# Recognition of a Roseovarius DUF4274 protein by a helical minibinder

The target was a DUF4274 domain-containing protein from Roseovarius, possibly a single domain of it.

Target sequence: MQSFERFNWAESSPDEQLEMLRKASPRQLRSLARRYDWKTYPETVLSWIMSQRCIDLGTAVTVFFNGEPERFNYIPKRDLPKGFHRTVRVLDNILLRMNSGYYRSQVTKPLPIDDRLDWWMDNQAQDARERRRGRWEIEKSVLVQLETQSGMVVTECERDEPEQANLHSALRRSANPVRAFKQRMNMAARAS

Starting binder sequence: SFLEELNPDGDPDRNFLIMMDALSDMRKRGRNPTAEEAAAFLKVMKNFSDAQLLTFARQGARLP

Modelled complex:
């Protein structure tokens, strides 16, 4: 049996990867999930990893964002190139499991919360205010569960989200993000 | 570079994904677009849907 550390992930087949992964410890699986390249075998190998009970909620959030869901969040599935349908299906399944409580928080040694979560939740709150809905909505229970681990204090009211909610209201940079970005690009284009 | 992959008059959905990948790469490298890249963004964005514009601009706000 080839050792886990010597295994050539870049040049292995999905069946070879699965054979190695079935022997992996829970710690190895969580580490691999966080590093797994979504361009490799998302629907065969990554989906298998993300079905394992040892995958904690923090790991699931990181894997979800490694899939770059922002690319597809506002685009109907019928308008996506077919080559991305596998990626979208895996993202759908991870989010469903996140929202349904399939993944649990790790309570003894919590991993850092992925900083992409705050950015996503700010956008999601803005969408709600403007009556807009993306494909994936992360339930507040996910945020509450992650923030209560290891001594973090959390309230469940939207306006009681920590400093991010107050900064979001005060900054106003998201009021018209398209206009702001176009202005920035016009300035950059004239710099030559 | 992504500029060579773009066809400004082509499929806007394909162009959108190319530009999103480019924006992601710029953010990961901590760099801003060049003048040529910014001009290309503005030109191709004219053909984006409202959803594509919102998505692209939100990612663009994360540039340094």

The 64-residue binder sat against the target with three helices. Helix 1 lay along the target's Arg71, Ile75, Pro81 and Phe84. Helix 2 covered the target helix bearing Phe181 and Met185, while helix 3 reached from the target's Val178 to its Tyr74, Trp119 and Asp127.

All structures and changes in binding described here were computed, with none measured. Each variant carried two swaps in the binder and was compared with the current lead, initially the starting design.

## Helix 3 and the neighboring hydrophobic contacts

Swapping Phe16 to Met and Ala57 to Leu was predicted to weaken binding sharply. Phe16 had rested on the target's Ile75, and Ala57 against its Pro177, Val178 and Phe181. The variant could not be placed reliably. Leucine may have crowded a space suited to a methyl group, although losing the aromatic ring could also have mattered.

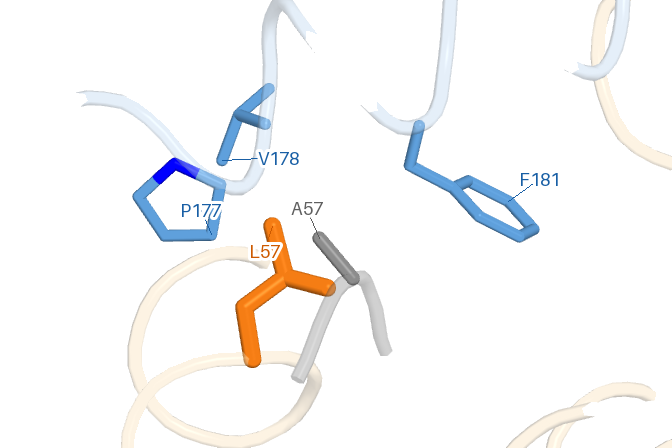
Ala57 to Leu, overlaid on the earlier pose near Pro177, Val178 and Phe181, with the old side chain gray, the new one orange and target residues blue. Each close-up shows one of several predicted models, with close polar atoms joined by dashes; some don't hold up in repeat predictions, and the text doesn't count them.

With Gln59 to Asp and Arg62 to Gln, predicted binding was greatly reduced. Gln59 had hydrogen-bonded to the target's Glu70, and both original residues had touched its Trp119. No dependable pose emerged, but an aspartate near Glu70 would plausibly replace a hydrogen bond with repulsion.

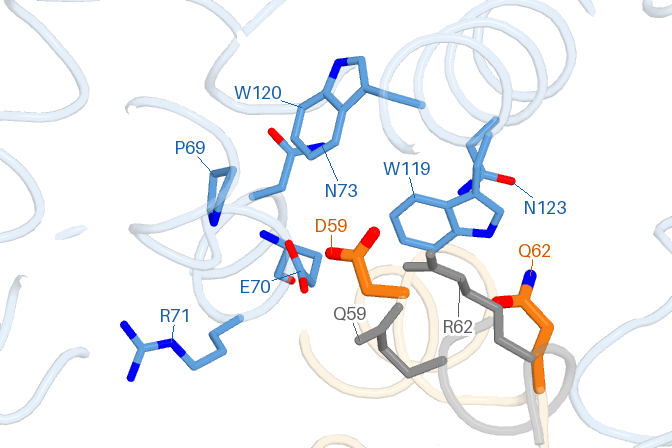
Gln59 to Asp and Arg62 to Gln, overlaid on the earlier pose near target Glu70 and Trp119.

Phe41 to Asp with Ala57 to Pro gave a far poorer predicted binder. It adopted a different pose, in which Asp41 had no steady partner in place of the target's Met185, and Pro57 met the target's Arg133. Charge suits a hydrophobic contact poorly, and proline disrupts helical hydrogen bonding, so either swap could have been responsible.

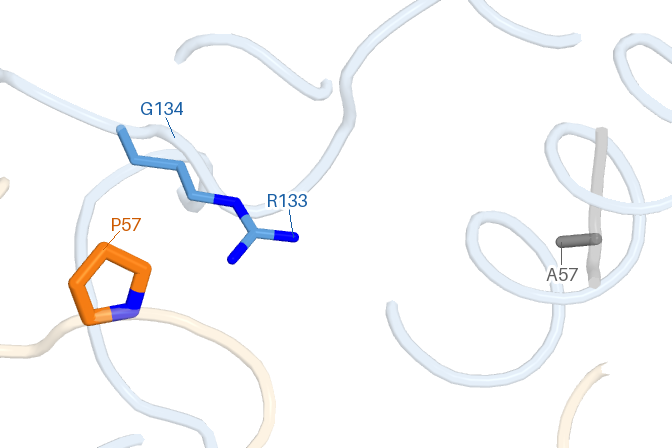
Ala57 to Pro near target Arg133 and Gly134, with the old binder overlaid on the new pose.

The pairing of Leu42 to Asp and Gln52 to Glu was expected to reduce affinity severely. Leu42 had nestled among the target's Lys182, Met185 and Asn186, whereas Gln52 had no regular partner. The variant's position was uncertain; the loss of leucine's nonpolar surface seemed the likelier cause.

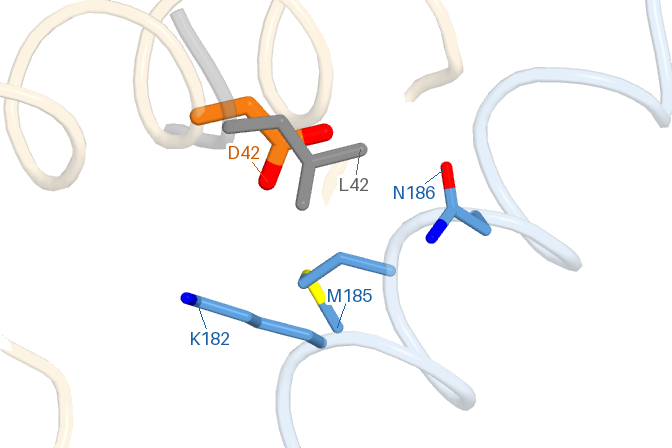
Leu42 to Asp, overlaid on the earlier pose beside target Lys182, Met185 and Asn186.

Lys28 to Arg and Arg58 to Glu together weakened predicted binding considerably. Arg58 had hydrogen-bonded to the target's Tyr74 and Gln126 and formed a salt bridge with its Asp127. In a shifted pose, Glu58 paired with target Arg132 instead, and position 28 traded target Glu68 for Glu70. The new salt bridges apparently did not compensate for the old network.

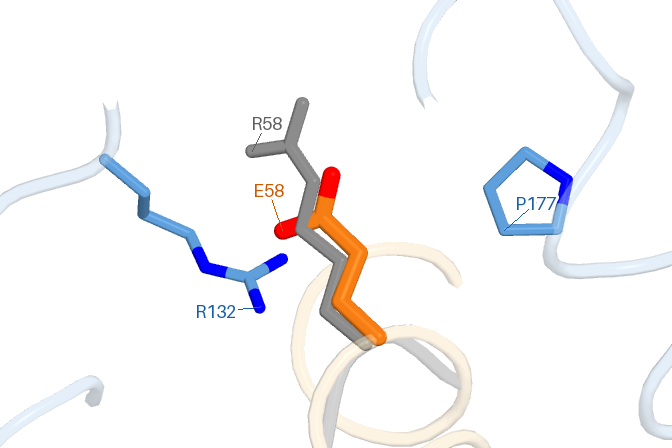
Arg58 to Glu near target Arg132 and Pro177, with the old binder overlaid on the new pose.

## Helix 1, the tail and the edge at Tyr74

Leu17 to Glu, combined with Pro64 to Gln, was predicted to strengthen binding. Leu17 had lain on the target's Pro81 and Phe84; Glu17 instead formed a salt bridge with its Arg71, a plausible source of the gain. Gln64, in the tail, kept the backbone hydrogen bond to target Arg184. Elsewhere, binder Thr55 gained contact with Arg71 and Lys28 lost its salt bridge. This variant became the current lead.

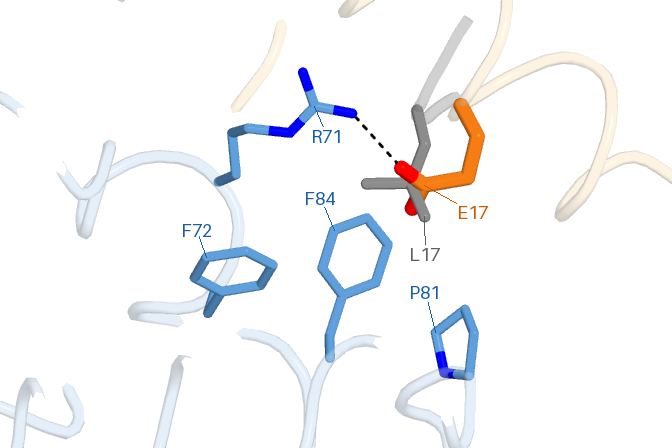
Leu17 to Glu among target Arg71, Phe72, Pro81 and Phe84.

Predicted binding fell steeply with Ala51 to Ser and Leu63 to Ile. Ser51 kept alanine's contact with the target's Tyr74 and added a hydrogen bond to its backbone. Ile63 made a backbone hydrogen bond to target Arg184, which Leu63 had only grazed. These added contacts did not explain the decline.

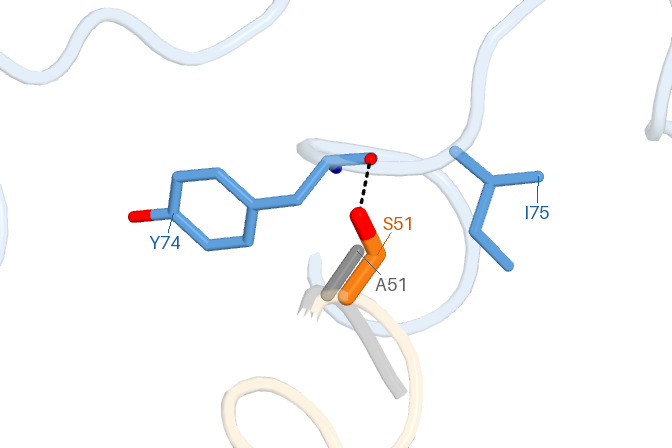
Ala51 to Ser beside target Tyr74 and Ile75.

## The face of the target helix bearing Met185

A variant carrying Phe41 to Tyr and Ala57 to Arg was a much poorer predicted binder. The pose shifted, taking position 41 from the target's Met185 to its Phe181. Arg57 left alanine's site at target Val178 and Phe181 and approached the like-charged Arg132, while binder Asn32, Pro33 and Ala35 lost contacts. As with leucine and proline, the result was consistent with a snug site favoring alanine.

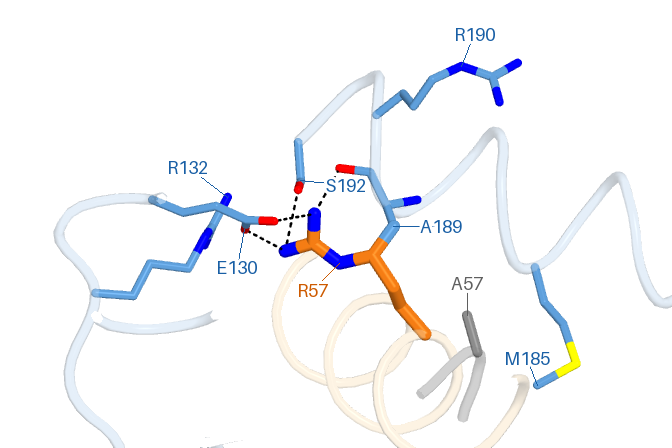
Ala57 to Arg, with the old binder overlaid on the new pose and target residues including Glu130, Arg132 and Met185.

Ala38 to Glu with Arg62 to Ser reduced predicted binding. Ala38 had fitted against the target's Met185, Ala188 and Ala189. Glu38 reached its Phe181 and formed a salt bridge with Arg184, but the binder shifted and again lost contacts at Asn32, Pro33 and Ala35. Ser62 still touched target Trp119. The larger residue at 38 may have prevented close helix packing.

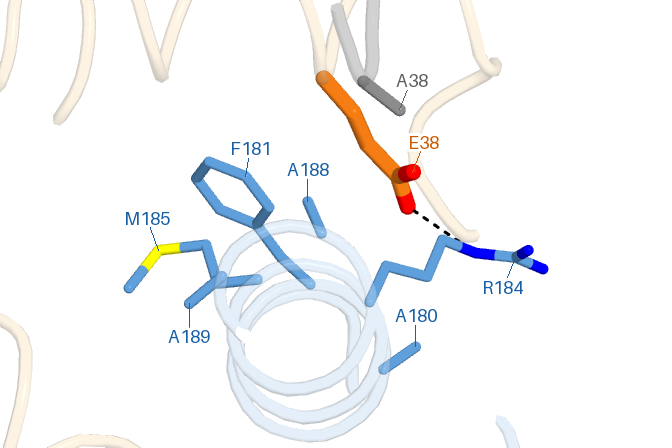
Ala38 to Glu near target Phe181, Arg184, Met185, Ala188 and Ala189.

## The polar contacts around Trp119 and Arg71

Ala51 to Ser and Ala61 to Glu were together expected to enhance affinity. Ser51 again hydrogen-bonded to the backbone of target Tyr74. Ala61 had merely brushed the target's Phe181 and Arg184, but Glu61 accepted hydrogen bonds from its Trp119 and Asn123. Since Ser51 had also appeared in a poorer variant, Glu61 was the likelier contributor, though it was not tested alone. Binder Arg27 gained a salt bridge to target Glu68, while Glu17 left Arg71 for Pro81. Both swaps were carried into the current lead.

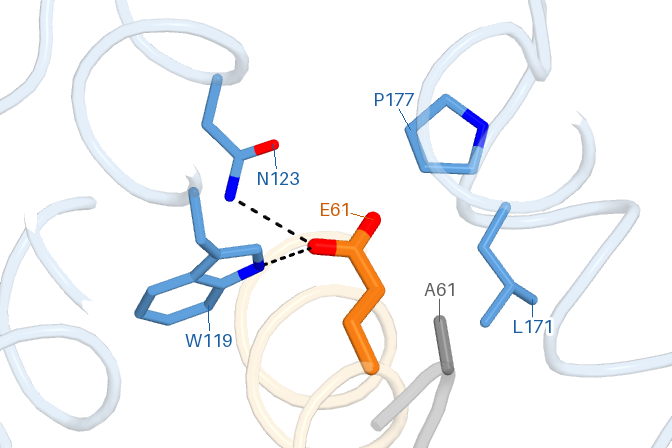
Ala61 to Glu near target Trp119, Asn123, Leu171 and Pro177.

Changing Glu17 to Gln and Phe41 to Gln was predicted to weaken binding substantially. Position 17 kept the target's Phe84 and exchanged its Pro81 for a hydrogen bond to Arg71. Gln41 contacted target Met185, which Phe41 now scarcely reached, and binder Arg27 lost its salt bridge. Losing charge near Arg71 may have hurt, or phenylalanine may have supported the binder's own fold.

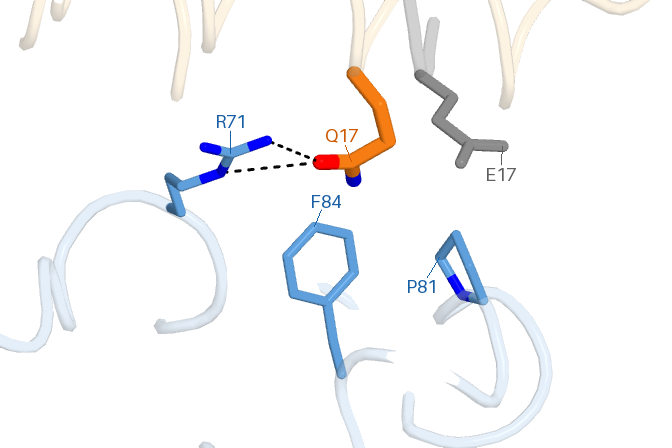
Glu17 to Gln beside target Arg71, Pro81 and Phe84.

For Gln59 to His with Arg62 to Asp, predicted binding was heavily reduced. In the current lead, Gln59 lay against the target's Arg71 and Arg62 against its Trp119. The variant had no trustworthy pose. Arginine's long, cationic side chain may suit the tryptophan ring better than any of the shorter replacements tried.

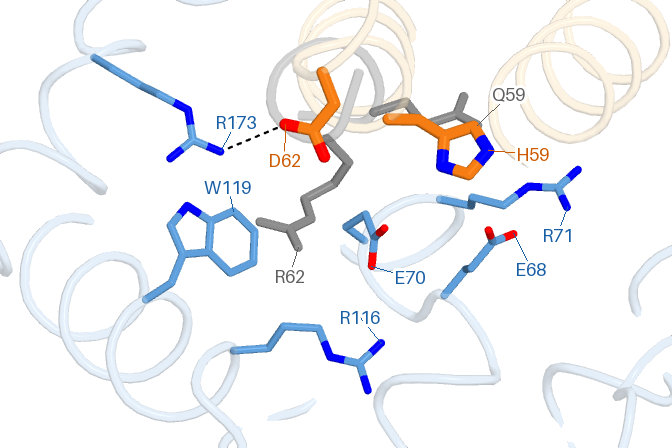
Gln59 to His and Arg62 to Asp near target Glu70, Arg71, Arg116 and Trp119.

Gln59 to Met plus Glu61 to Leu made a poorer predicted binder. Met59 gave up the target's Arg71 and only skimmed its Glu70. Leu61 settled on target Phe181, forfeiting the hydrogen bonds to Trp119 and Asn123. This supported the inference that a hydrogen-bond acceptor suited position 61.

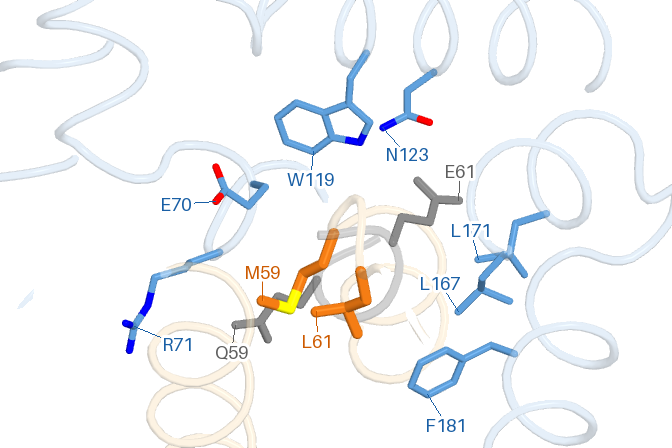
Glu61 to Leu and Gln59 to Met, with target Glu70, Arg71, Trp119, Asn123 and Phe181.

## Helix 1 beside Glu68

Ser24 to Thr and Phe56 to Trp were expected to reduce affinity markedly. Ser24 had hydrogen-bonded to the target's Glu68 and touched its Arg71; Thr24 retained only slight contact with Glu68, and binder Arg27 lost its salt bridge there. Trp56 stayed on target Phe181. Extra bulk at either position may have disturbed the fit, despite new salt bridges from helix 3.

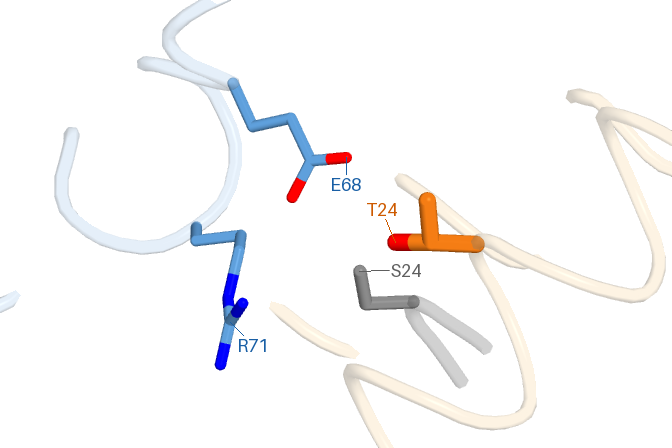
Ser24 to Thr beside target Glu68 and Arg71.

Lys28 to Leu with Ala38 to Val caused a large drop in predicted binding. Removing Lys28 should have relieved repulsion from the target's Lys39, yet no reliable pose was found. Valine, like glutamate earlier, may have been too large for alanine's place against target Met185, Ala188 and Ala189.

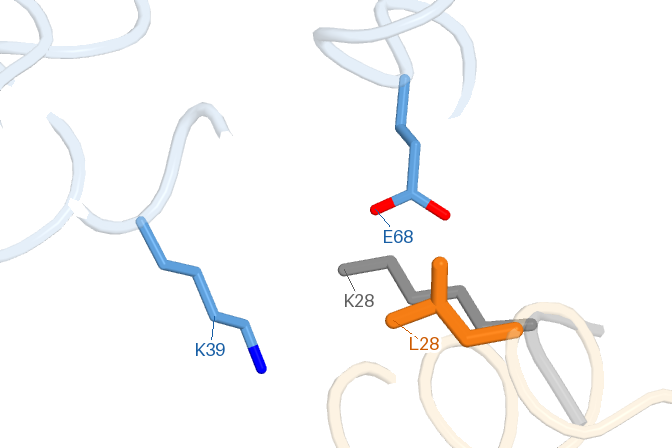
Lys28 to Leu, overlaid on the earlier pose near target Lys39 and Glu68.

With Ser24 to Arg and Leu63 to Ile, the binder was predicted to bind far more weakly. Arg24 formed a salt bridge with the target's Glu68 but approached its positive Arg71, and binder Arg27 lost its own bridge to Glu68. Ile63 largely withdrew from target Arg184. Both replacements for Ser24 thus suggested limited room, although Ile63 had also appeared in an earlier poor variant.

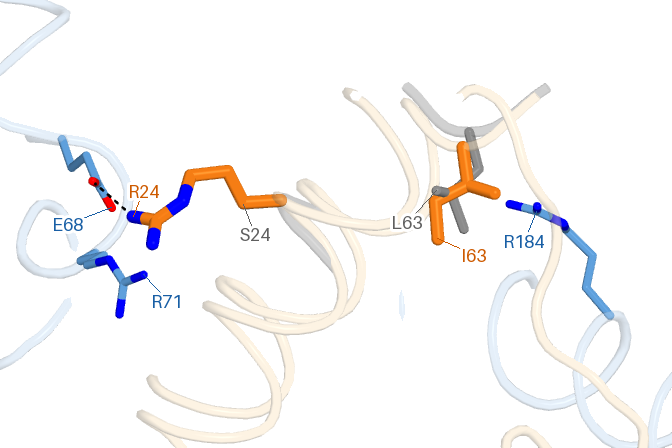
Ser24 to Arg and Leu63 to Ile near target Glu68, Arg71 and Arg184, with the old binder overlaid on the new pose.

## What the target favored

The best design combined Leu17 to Glu, Ala51 to Ser, Ala61 to Glu and Pro64 to Gln. It was a far better predicted binder than the start, with a confidently modelled interface.

Final binder sequence: SFLEELNPDGDPDRNFEIMMDALSDMRKRGRNPTAEEAAAFLKVMKNFSDSQLLTFARQGERLQ

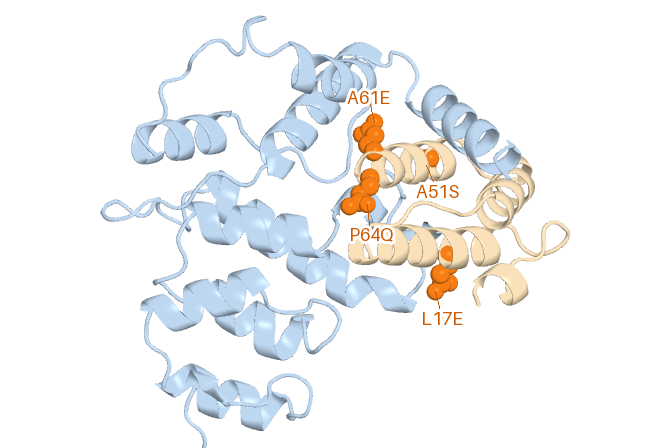
The final complex, with the target pale blue, the binder pale orange and side chains that differ from the start as orange spheres.

Because swaps came in pairs, individual preferences remained inferences. Along the target helix from Pro177 to Ala189, the predictions favored alanine at binder positions 38 and 57, surrounded by hydrophobic Phe41, Leu42 and Phe56.

On the polar side, they favored binder Arg58 reaching the target's Tyr74, Gln126 and Asp127, Glu61 accepting hydrogen bonds from its Trp119 and Asn123, and Gln59 and Arg62 left in place. Helix 1 fared best with glutamate at 17 and a small serine at 24 beside target Glu68.

The predictions disfavored enlarging the small residues at 24, 38 and 57, putting aspartate into hydrophobic contacts, and isoleucine at 63. New salt bridges were no guarantee of better predicted binding, especially when the binder shifted and gave up its established contacts.